Designing a Minibinder Against a Survivin-like Protein

The target is a Survivin-like protein from Heteroscleromorpha.

Target sequence: MANTYESCDRVKEKGALYLVEDRAQTFVGSNWPFESGPCTPLKMAEAGFYYCGSAQTPDWVRCAVCHQDMEGWEESDNPRDEHKRCQPGCDYLKLKDPYTITVGDILDLEKAAYEHYIRQEGDKLSADLDEMVGDMREQLVNAEKTRTS

Starting binder sequence: MPFSDKNLEDIDLIELLDALKEDIKNGMSEELAEFYKKIAEEYDRLREERGGPPGLFRRLIRLIV

Co-folded model of the target and the binder:
């Protein structure tokens, strides 16, 4: 089954979705299922989430800073409370007011997101190298089989 | 010059974005453009100092634009 979480590139397109307005915009025209109660697109954006879903996974969201994926939402859920429960150490949640963001706040958030990005790229490189070494070992084993027994 | 009496880190991001958008809309003088360039350069310096991604002033522009 394809991993739909890996295909969301909204952060790459906008650089970083650090403003509530930009995250809220990702829900416009989407399959997000709730328009009333505490679990609305605006409340999701205020909690740090942007829309990653589709018709198949209509309530999949991701935090712009810690990259926590969340789905299985109910209309009565409080987005910030759920975010804090799943990722209590998220640097986005340390903001006092998502509508009053200083340049210093962005510097802190950008550092946190960059550390995550670097870890992901390092893991990806390591996996690629392991595969390459495995392929080379397999070729050597096969070559020995054809020359000697 | 806008924001010249403030530490860069204390500037409200939305205020900075609104000021930049208005200055672009009204036509930016060479002096004002140089001011925003200096802000972007200081932002990049602070980012590197804090251990963030190595960057060029255009990363701040990406956040604004």
């Amino acid at each position: 089954m394809a991993n739909t979480y890996e295909s969301c590139d909204r952060v790459k397109e906008k650089g970083a979705l650090y403003l509530v307005e930009d995250r809220a915009q990702t829900f416009v025209g989407s399959n997000w299922p709730f328009e009333s109660g505490p679990c609305t697109p605006l409340k999701m954006a205020e909690a740090g989430f942007y829309y990653c879903g589709s018709a198949q996974t209509p309530d999949w969201v991701r935090c712009a800073v810690c990259h926590q994926d969340m789905e299985g939402w109910e209309e009565s859920d409080n987005p910030r409370d759920e975010h804090k429960r799943c990722q209590p150490g998220c640097d986005y949640l340390k903001l006092k007011d998502p509508y009053t963001i200083t340049v210093g706040d962005i510097l802190d958030l950008e550092k946190a997101a960059y550390e995550h990005y670097i870890r992901q790229e390092g893991d990806k490189l390591s996996a690629d190298l392991d595969e390459m070494v495995g392929d080379m070992r397999e070729q050597l084993v096969n070559a020995e089989k054809t020359r000697t027994s | 010059m806008p924001f010249s009496d403030k530490n860069l880190e204390d500037i409200d991001l939305i205020e900075l974005l609104d000021a930049l958008k208005e200055d672009i809309k009204n036509g930016m003088s060479e002096e004002l453009a140089e001011f925003y360039k200096k802000i972007a350069e200081e932002y990049d310096r602070l980012r590197e100092e804090r251990g963030g991604p190595p960057g060029l002033f255009r990363r701040l522009i990406r956040l604004i634009v």

All structures and outcomes described here are computed predictions, and none has been tested by experiment.

The first variant makes two changes to the binder, R47G in its second helix and R59A in its third. By the model's reckoning, it is a weaker binder than the starting design. Neither protein has a reliable placement on the target, so contacts cannot explain the difference. The starting design is kept.

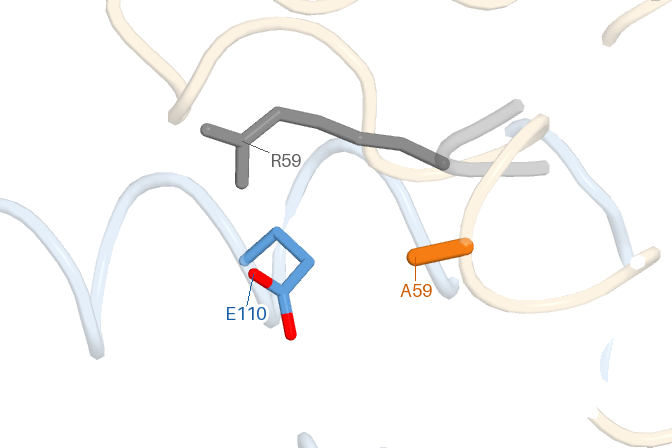
R59A near target Glu110, with the old side chain in gray, the new one in orange and the target's residues in blue. The close-ups each come from a single predicted structure, whose polar contacts are dashed; the text counts only contacts that most of the models share.

Applying R47V, R50Q and L63E to the starting design yields a looser predicted binder. The changes remove two positive charges from the second helix and add a negative one to the third. The binding arrangement remains uncertain, leaving the cause unknown, and the changes are dropped.

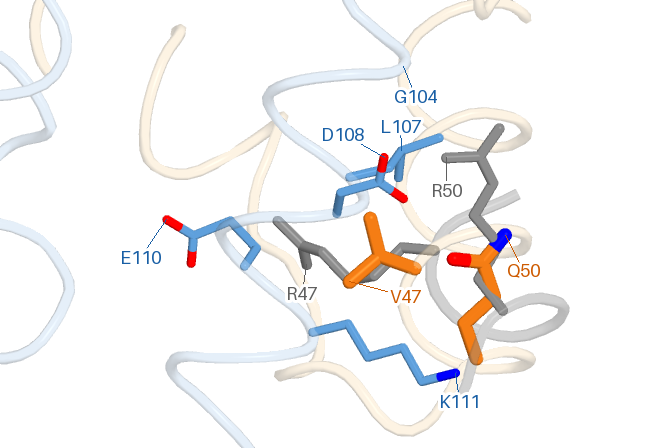
R50Q and R47V, with target Leu107, Asp108, Glu110 and Lys111.

The variant with I11M, R47N and R62Y shows poorer predicted binding. It alters the loop before the first helix and gives up an arginine in each of the other two helices. Again there is no dependable complex to interpret, and the starting design stays.

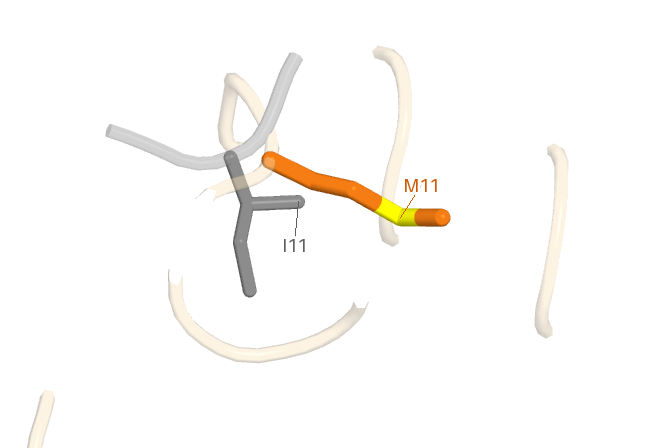
I11M, with the old binder superimposed on the new pose and no target residue near enough to draw.

Next come D10N, in the same loop, and L13M, in the first helix. By the model's reckoning, this variant is a stronger binder than the starting design, and it now has a defined position on the target. Binder Met13 forms a backbone-to-backbone hydrogen bond with target Ile101 and rests against Ile101, Val103 and Ile106, whereas binder Asn10 only grazes target Thr102. A flexible, nonpolar methionine plausibly suits this hydrophobic patch, although the loss of the aspartate's charge may also help. Both changes are carried forward.

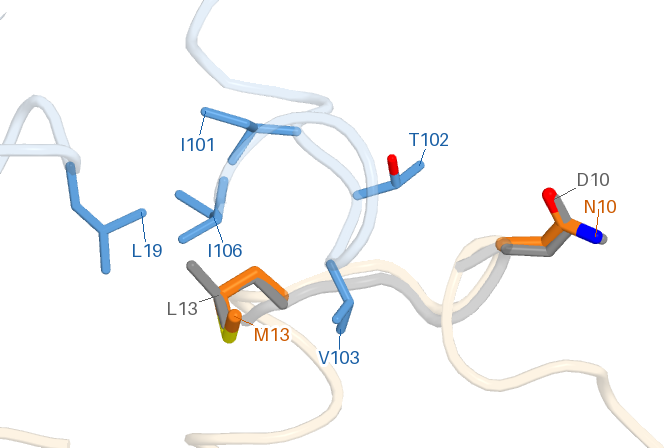
L13M and D10N, with target Ile101, Thr102, Val103 and Ile106.

P54L and I64D, applied to this new binder, give a looser modelled complex. Binder Pro54, in the loop between the second and third helices, lay against target Tyr114, but the leucine finds no lasting partner. Position 64 has no stable contact before or after. The binder shifts, bringing its Leu56 against target Glu115 and its Leu60 against target Ile118, while its Tyr43 loses a hydrogen bond to target Glu110. The new contacts apparently do not repay the lost ones, and neither change is kept.

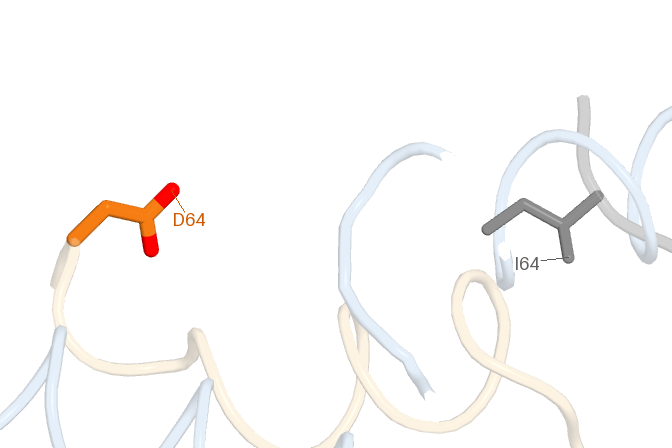
I64D, with the old binder superimposed on the new pose and no target residue within drawing range.

The L8Q, N10L and R50D variant shows much poorer predicted binding, and its placement becomes uncertain. In the best design so far, binder Leu8 touches target Val103. Binder Arg50 lies along target Leu107, forms a salt bridge with Asp108 and has a hydrogen bond to Lys111 involving the backbone. An aspartate here would face a like charge, and glutamine at position 8 is a poorer match for valine. Either could contribute, as could N10L, and all are discarded.

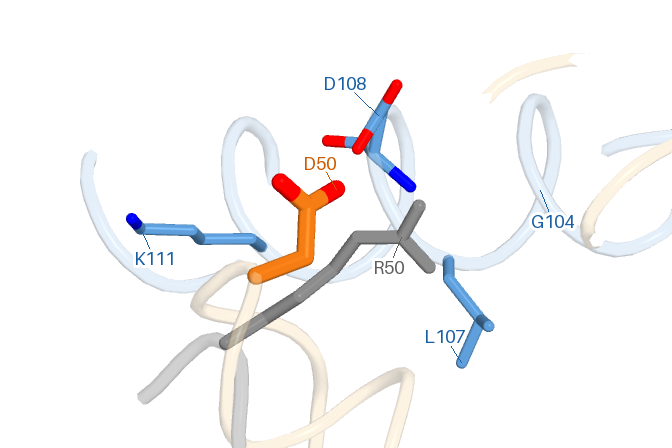
R50D overlaid on the earlier design's pose, with target Leu107, Asp108 and Lys111.

With M13V and R50T, the model reckons the binder far weaker than the best design so far and cannot place it with confidence. Both new side chains are short and branched near the backbone. Threonine cannot replace the salt bridge to target Asp108, and valine may fit the patch around target Ile101 less well than methionine. The two effects cannot be separated, and the variant is set aside.

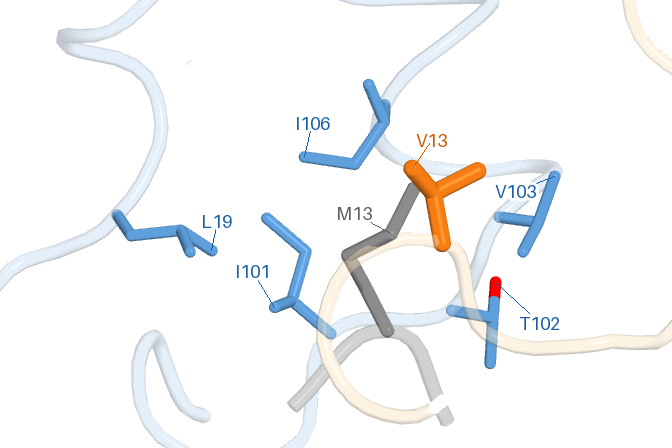
M13V overlaid on the earlier design's pose, with target Ile101, Val103 and Ile106.

Together, I14W, I61K and L63M yield a much looser predicted binder with no settled orientation. Of the original residues, only Ile14, in the first helix, had a steady partner, target Tyr99. Tryptophan may be too bulky there, or a lysine at position 61 may disturb the binder's own hydrophobic packing. The best design so far is unchanged.

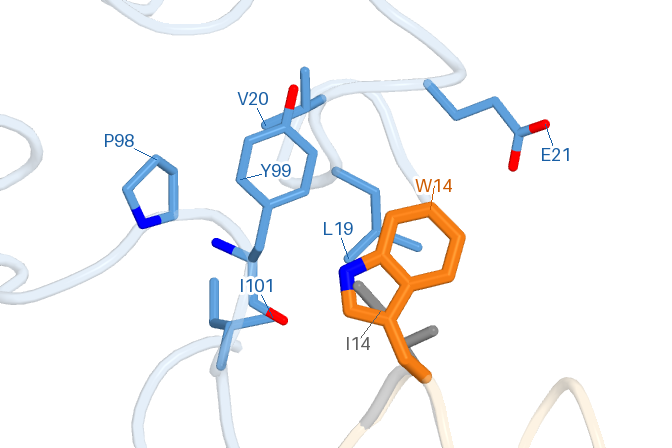
I14W, with target Leu19, Pro98, Tyr99 and Ile101.

The G52L and L56M variant shows better predicted binding. Binder Gly52, in the loop after the second helix, only brushed target Tyr114. Leucine reaches that ring as well as target Glu110 and Lys111, whose side chains have nonpolar stems despite their charged tips. Position 56 has no persistent contact as either residue, which suggests, without proving, that Leu52 is the main contributor. Elsewhere, binder Glu9 settles against target Gly104 and binder Arg50 against target Lys111, while the Tyr43 hydrogen bond and the Pro54 contact disappear. Both changes are retained.

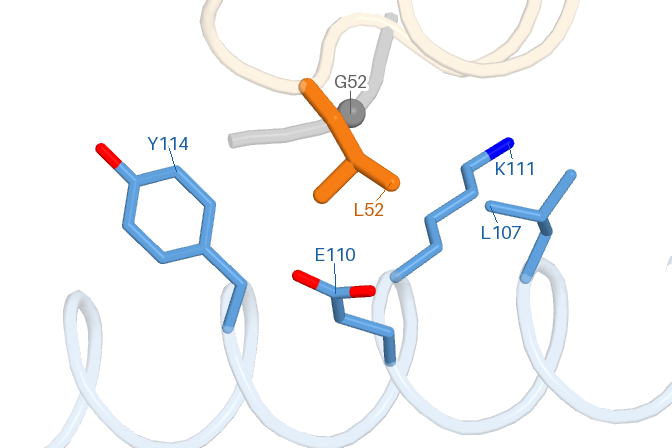
G52L, with target Leu107, Glu110, Lys111 and Tyr114.

The following variant combines L46V, L52T and P53D. By the model's reckoning, it binds far more weakly than the best design so far, and no clear arrangement survives. Binder Leu46 lay against target Leu107, and binder Leu52 and Pro53 both met target Tyr114. Each replacement is shorter or more polar, so lost hydrophobic contact is a likely explanation. The original residues stay.

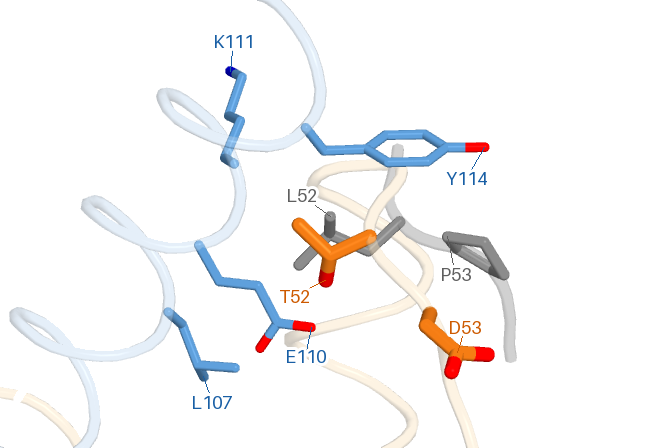
L52T and P53D overlaid on the earlier design's pose, with target Glu110, Lys111 and Tyr114.

E9R, N10H and R50K, applied together, yield a much looser binder in the prediction, without a trustworthy placement. Binder Glu9 made backbone hydrogen bonds with target Thr102 and Gly104, next to the light touch of Asn10 on Thr102. Lysine preserves the charge at position 50 but lacks arginine's broad hydrogen-bonding group for target Asp108. That may matter, but so may the charge reversal at position 9. None of the changes is adopted.

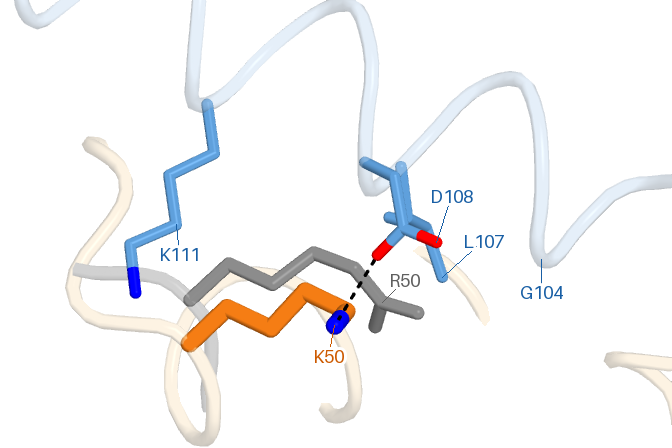
R50K, with target Gly104, Leu107, Asp108 and Lys111.

The L16V and R50E variant shows far poorer predicted binding and an unresolved position on the target. Binder Leu16, in the first helix, had only marginal contact with target Val103, though it could also support the fold. The more evident liability is Glu50, which would turn attraction to target Asp108 into repulsion. Leu16 and Arg50 remain.

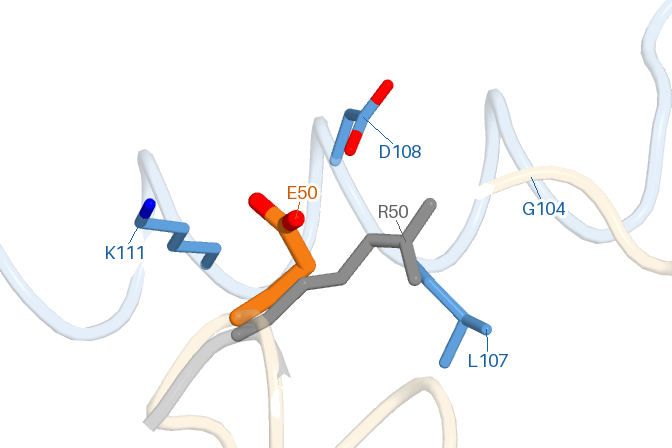
R50E overlaid on the earlier design's pose, with target Leu107, Asp108 and Lys111.

A variant carrying R47K, L52N and L63I is, by the model's reckoning, a much weaker binder than the best design so far, and cannot be placed reliably. Binder Arg47 formed a salt bridge with target Glu110, and binder Leu63 touched target Ala16. Their replacements are chemically conservative, whereas Asn52 puts a polar amide where leucine met target Tyr114. That makes L52N a reasonable suspect, though it is not tested alone. The variant is dropped.

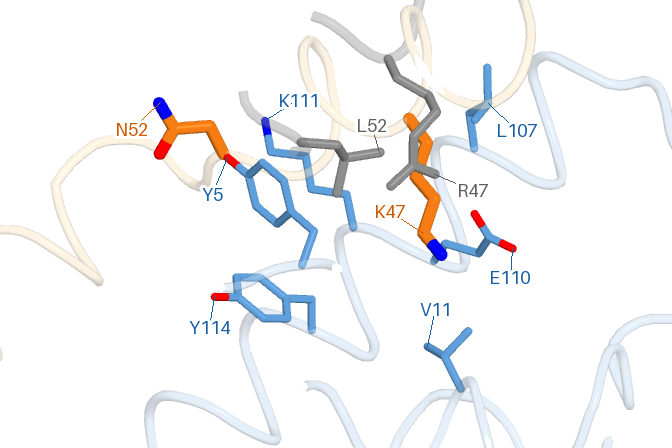
L52N and R47K, with target Leu107, Glu110, Lys111 and Tyr114.

Introducing I11Y, M13P and R47A yields a far tighter predicted binder. Binder Tyr11 keeps the backbone hydrogen bond that isoleucine made with target Val103. Pro13, which has no amide hydrogen to donate, loses the bond to target Ile101 and the contacts with Ile101 and Ile106, and sits against Thr102 and Val103. Its rigid ring may steady the start of the first helix. Ala47 gives up the salt bridge to target Glu110 and just skims Leu107, but binder Arg59 now pairs with Glu110, and binder Met56 also moves against it. The gain may come from this rearrangement, though no single change can be credited. All three are carried forward.

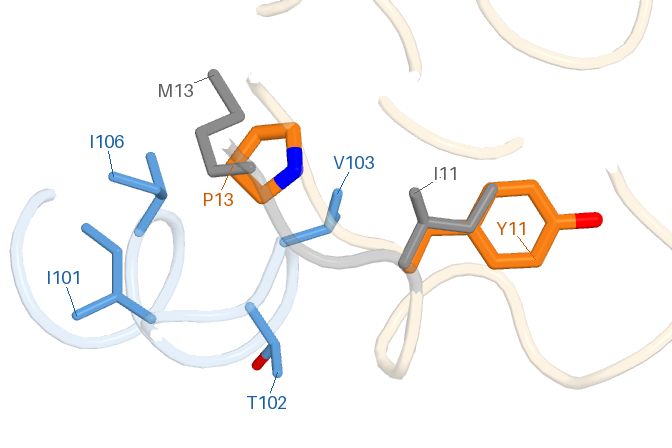
M13P and I11Y, with target Ile101, Thr102, Val103 and Ile106.

The R59K and L60E variant shows much poorer predicted binding, with no well-defined complex. In the third helix, Arg59 lay against target Glu110 and formed a salt bridge with it, while Leu60 made slight contact with target Ile106. Lysine may reproduce the bridge imperfectly, and glutamate brings a charge into what was a nonpolar contact. Neither change is kept.

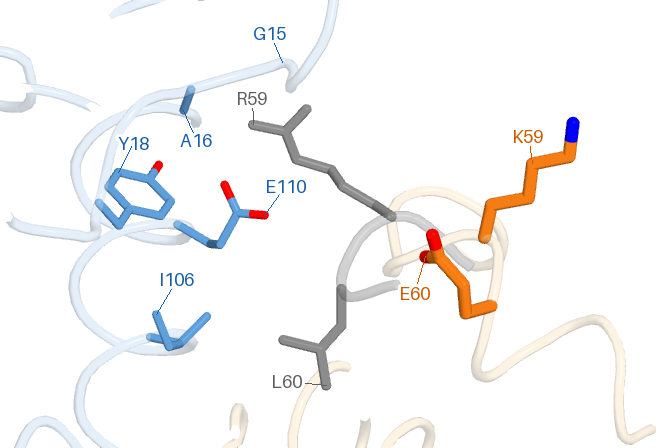
R59K and L60E overlaid on the earlier design's pose, with target Ile106 and Glu110.

With P53I and R62L, the model reckons the binder far weaker than the best design so far, and its placement is again doubtful. Binder Pro53 rested against target Tyr114 and probably helped shape its own loop. Binder Arg62 hydrogen-bonded to the backbone of target Lys12 and Glu13 and lay along Lys14. A leucine side chain cannot make those bonds, so the loss may arise at either site. Both changes are rejected.

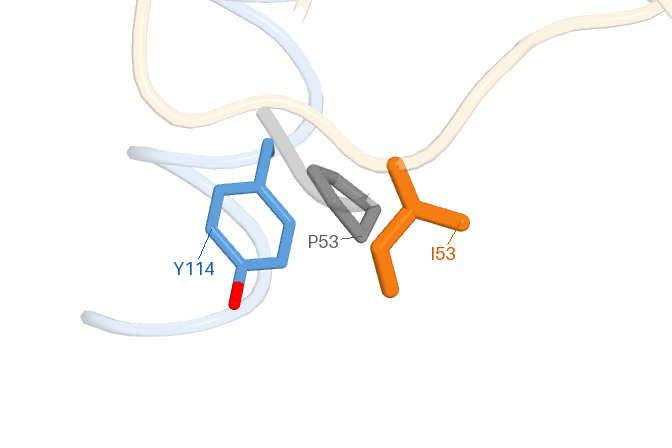
P53I, with target Tyr114.

The best design overall is the one made by I11Y, M13P and R47A, which also inherits D10N, G52L and L56M. It is predicted to bind far better than the starting design, with a confidently modelled interface.

Final binder sequence: MPFSDKNLENYDPIELLDALKEDIKNGMSEELAEFYKKIAEEYDRLAEERGLPPGMFRRLIRLIV

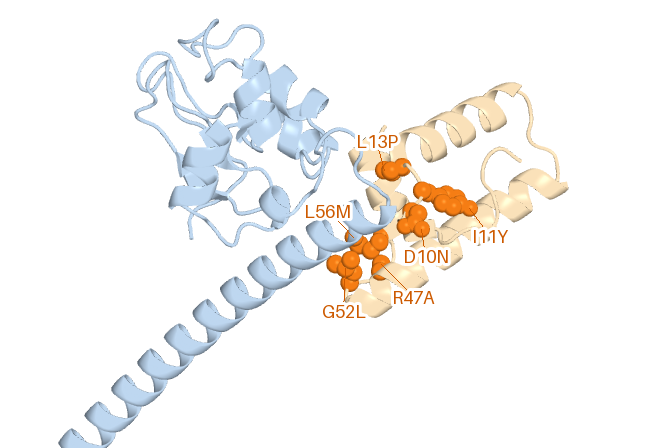
The final complex, with the target in pale blue, the binder in pale orange and side chains that differ from the start as orange spheres.

The predictions favor a binder that covers the target helix from Val103 to Tyr114 with largely nonpolar side chains. Binder Pro13 and Tyr43 meet target Val103, Tyr43 and Leu46 meet Leu107, and Leu52 and Pro53 meet Tyr114. At the start of that helix, binder Glu9 and Tyr11 supply backbone hydrogen bonds. A second region, around target Ala16, Tyr18 and Leu19, receives the hydrophobic binder residues Ile14, Leu63 and Ile64.

The favored design also places arginines where the target offers oxygen atoms: binder Arg50 at Asp108, Arg59 at Glu110, and Arg62 at the backbone of Lys12 and Glu13. With Arg59 serving Glu110, a small alanine suffices at binder position 47. The predictions argue against replacing these three arginines, even with lysine at 50 or 59, and against acidic residues at 50 or 60, polar residues at 52, or loss of the proline at 53. Because every variant combines changes, these preferences are inferences from the contacts and the recurring outcomes.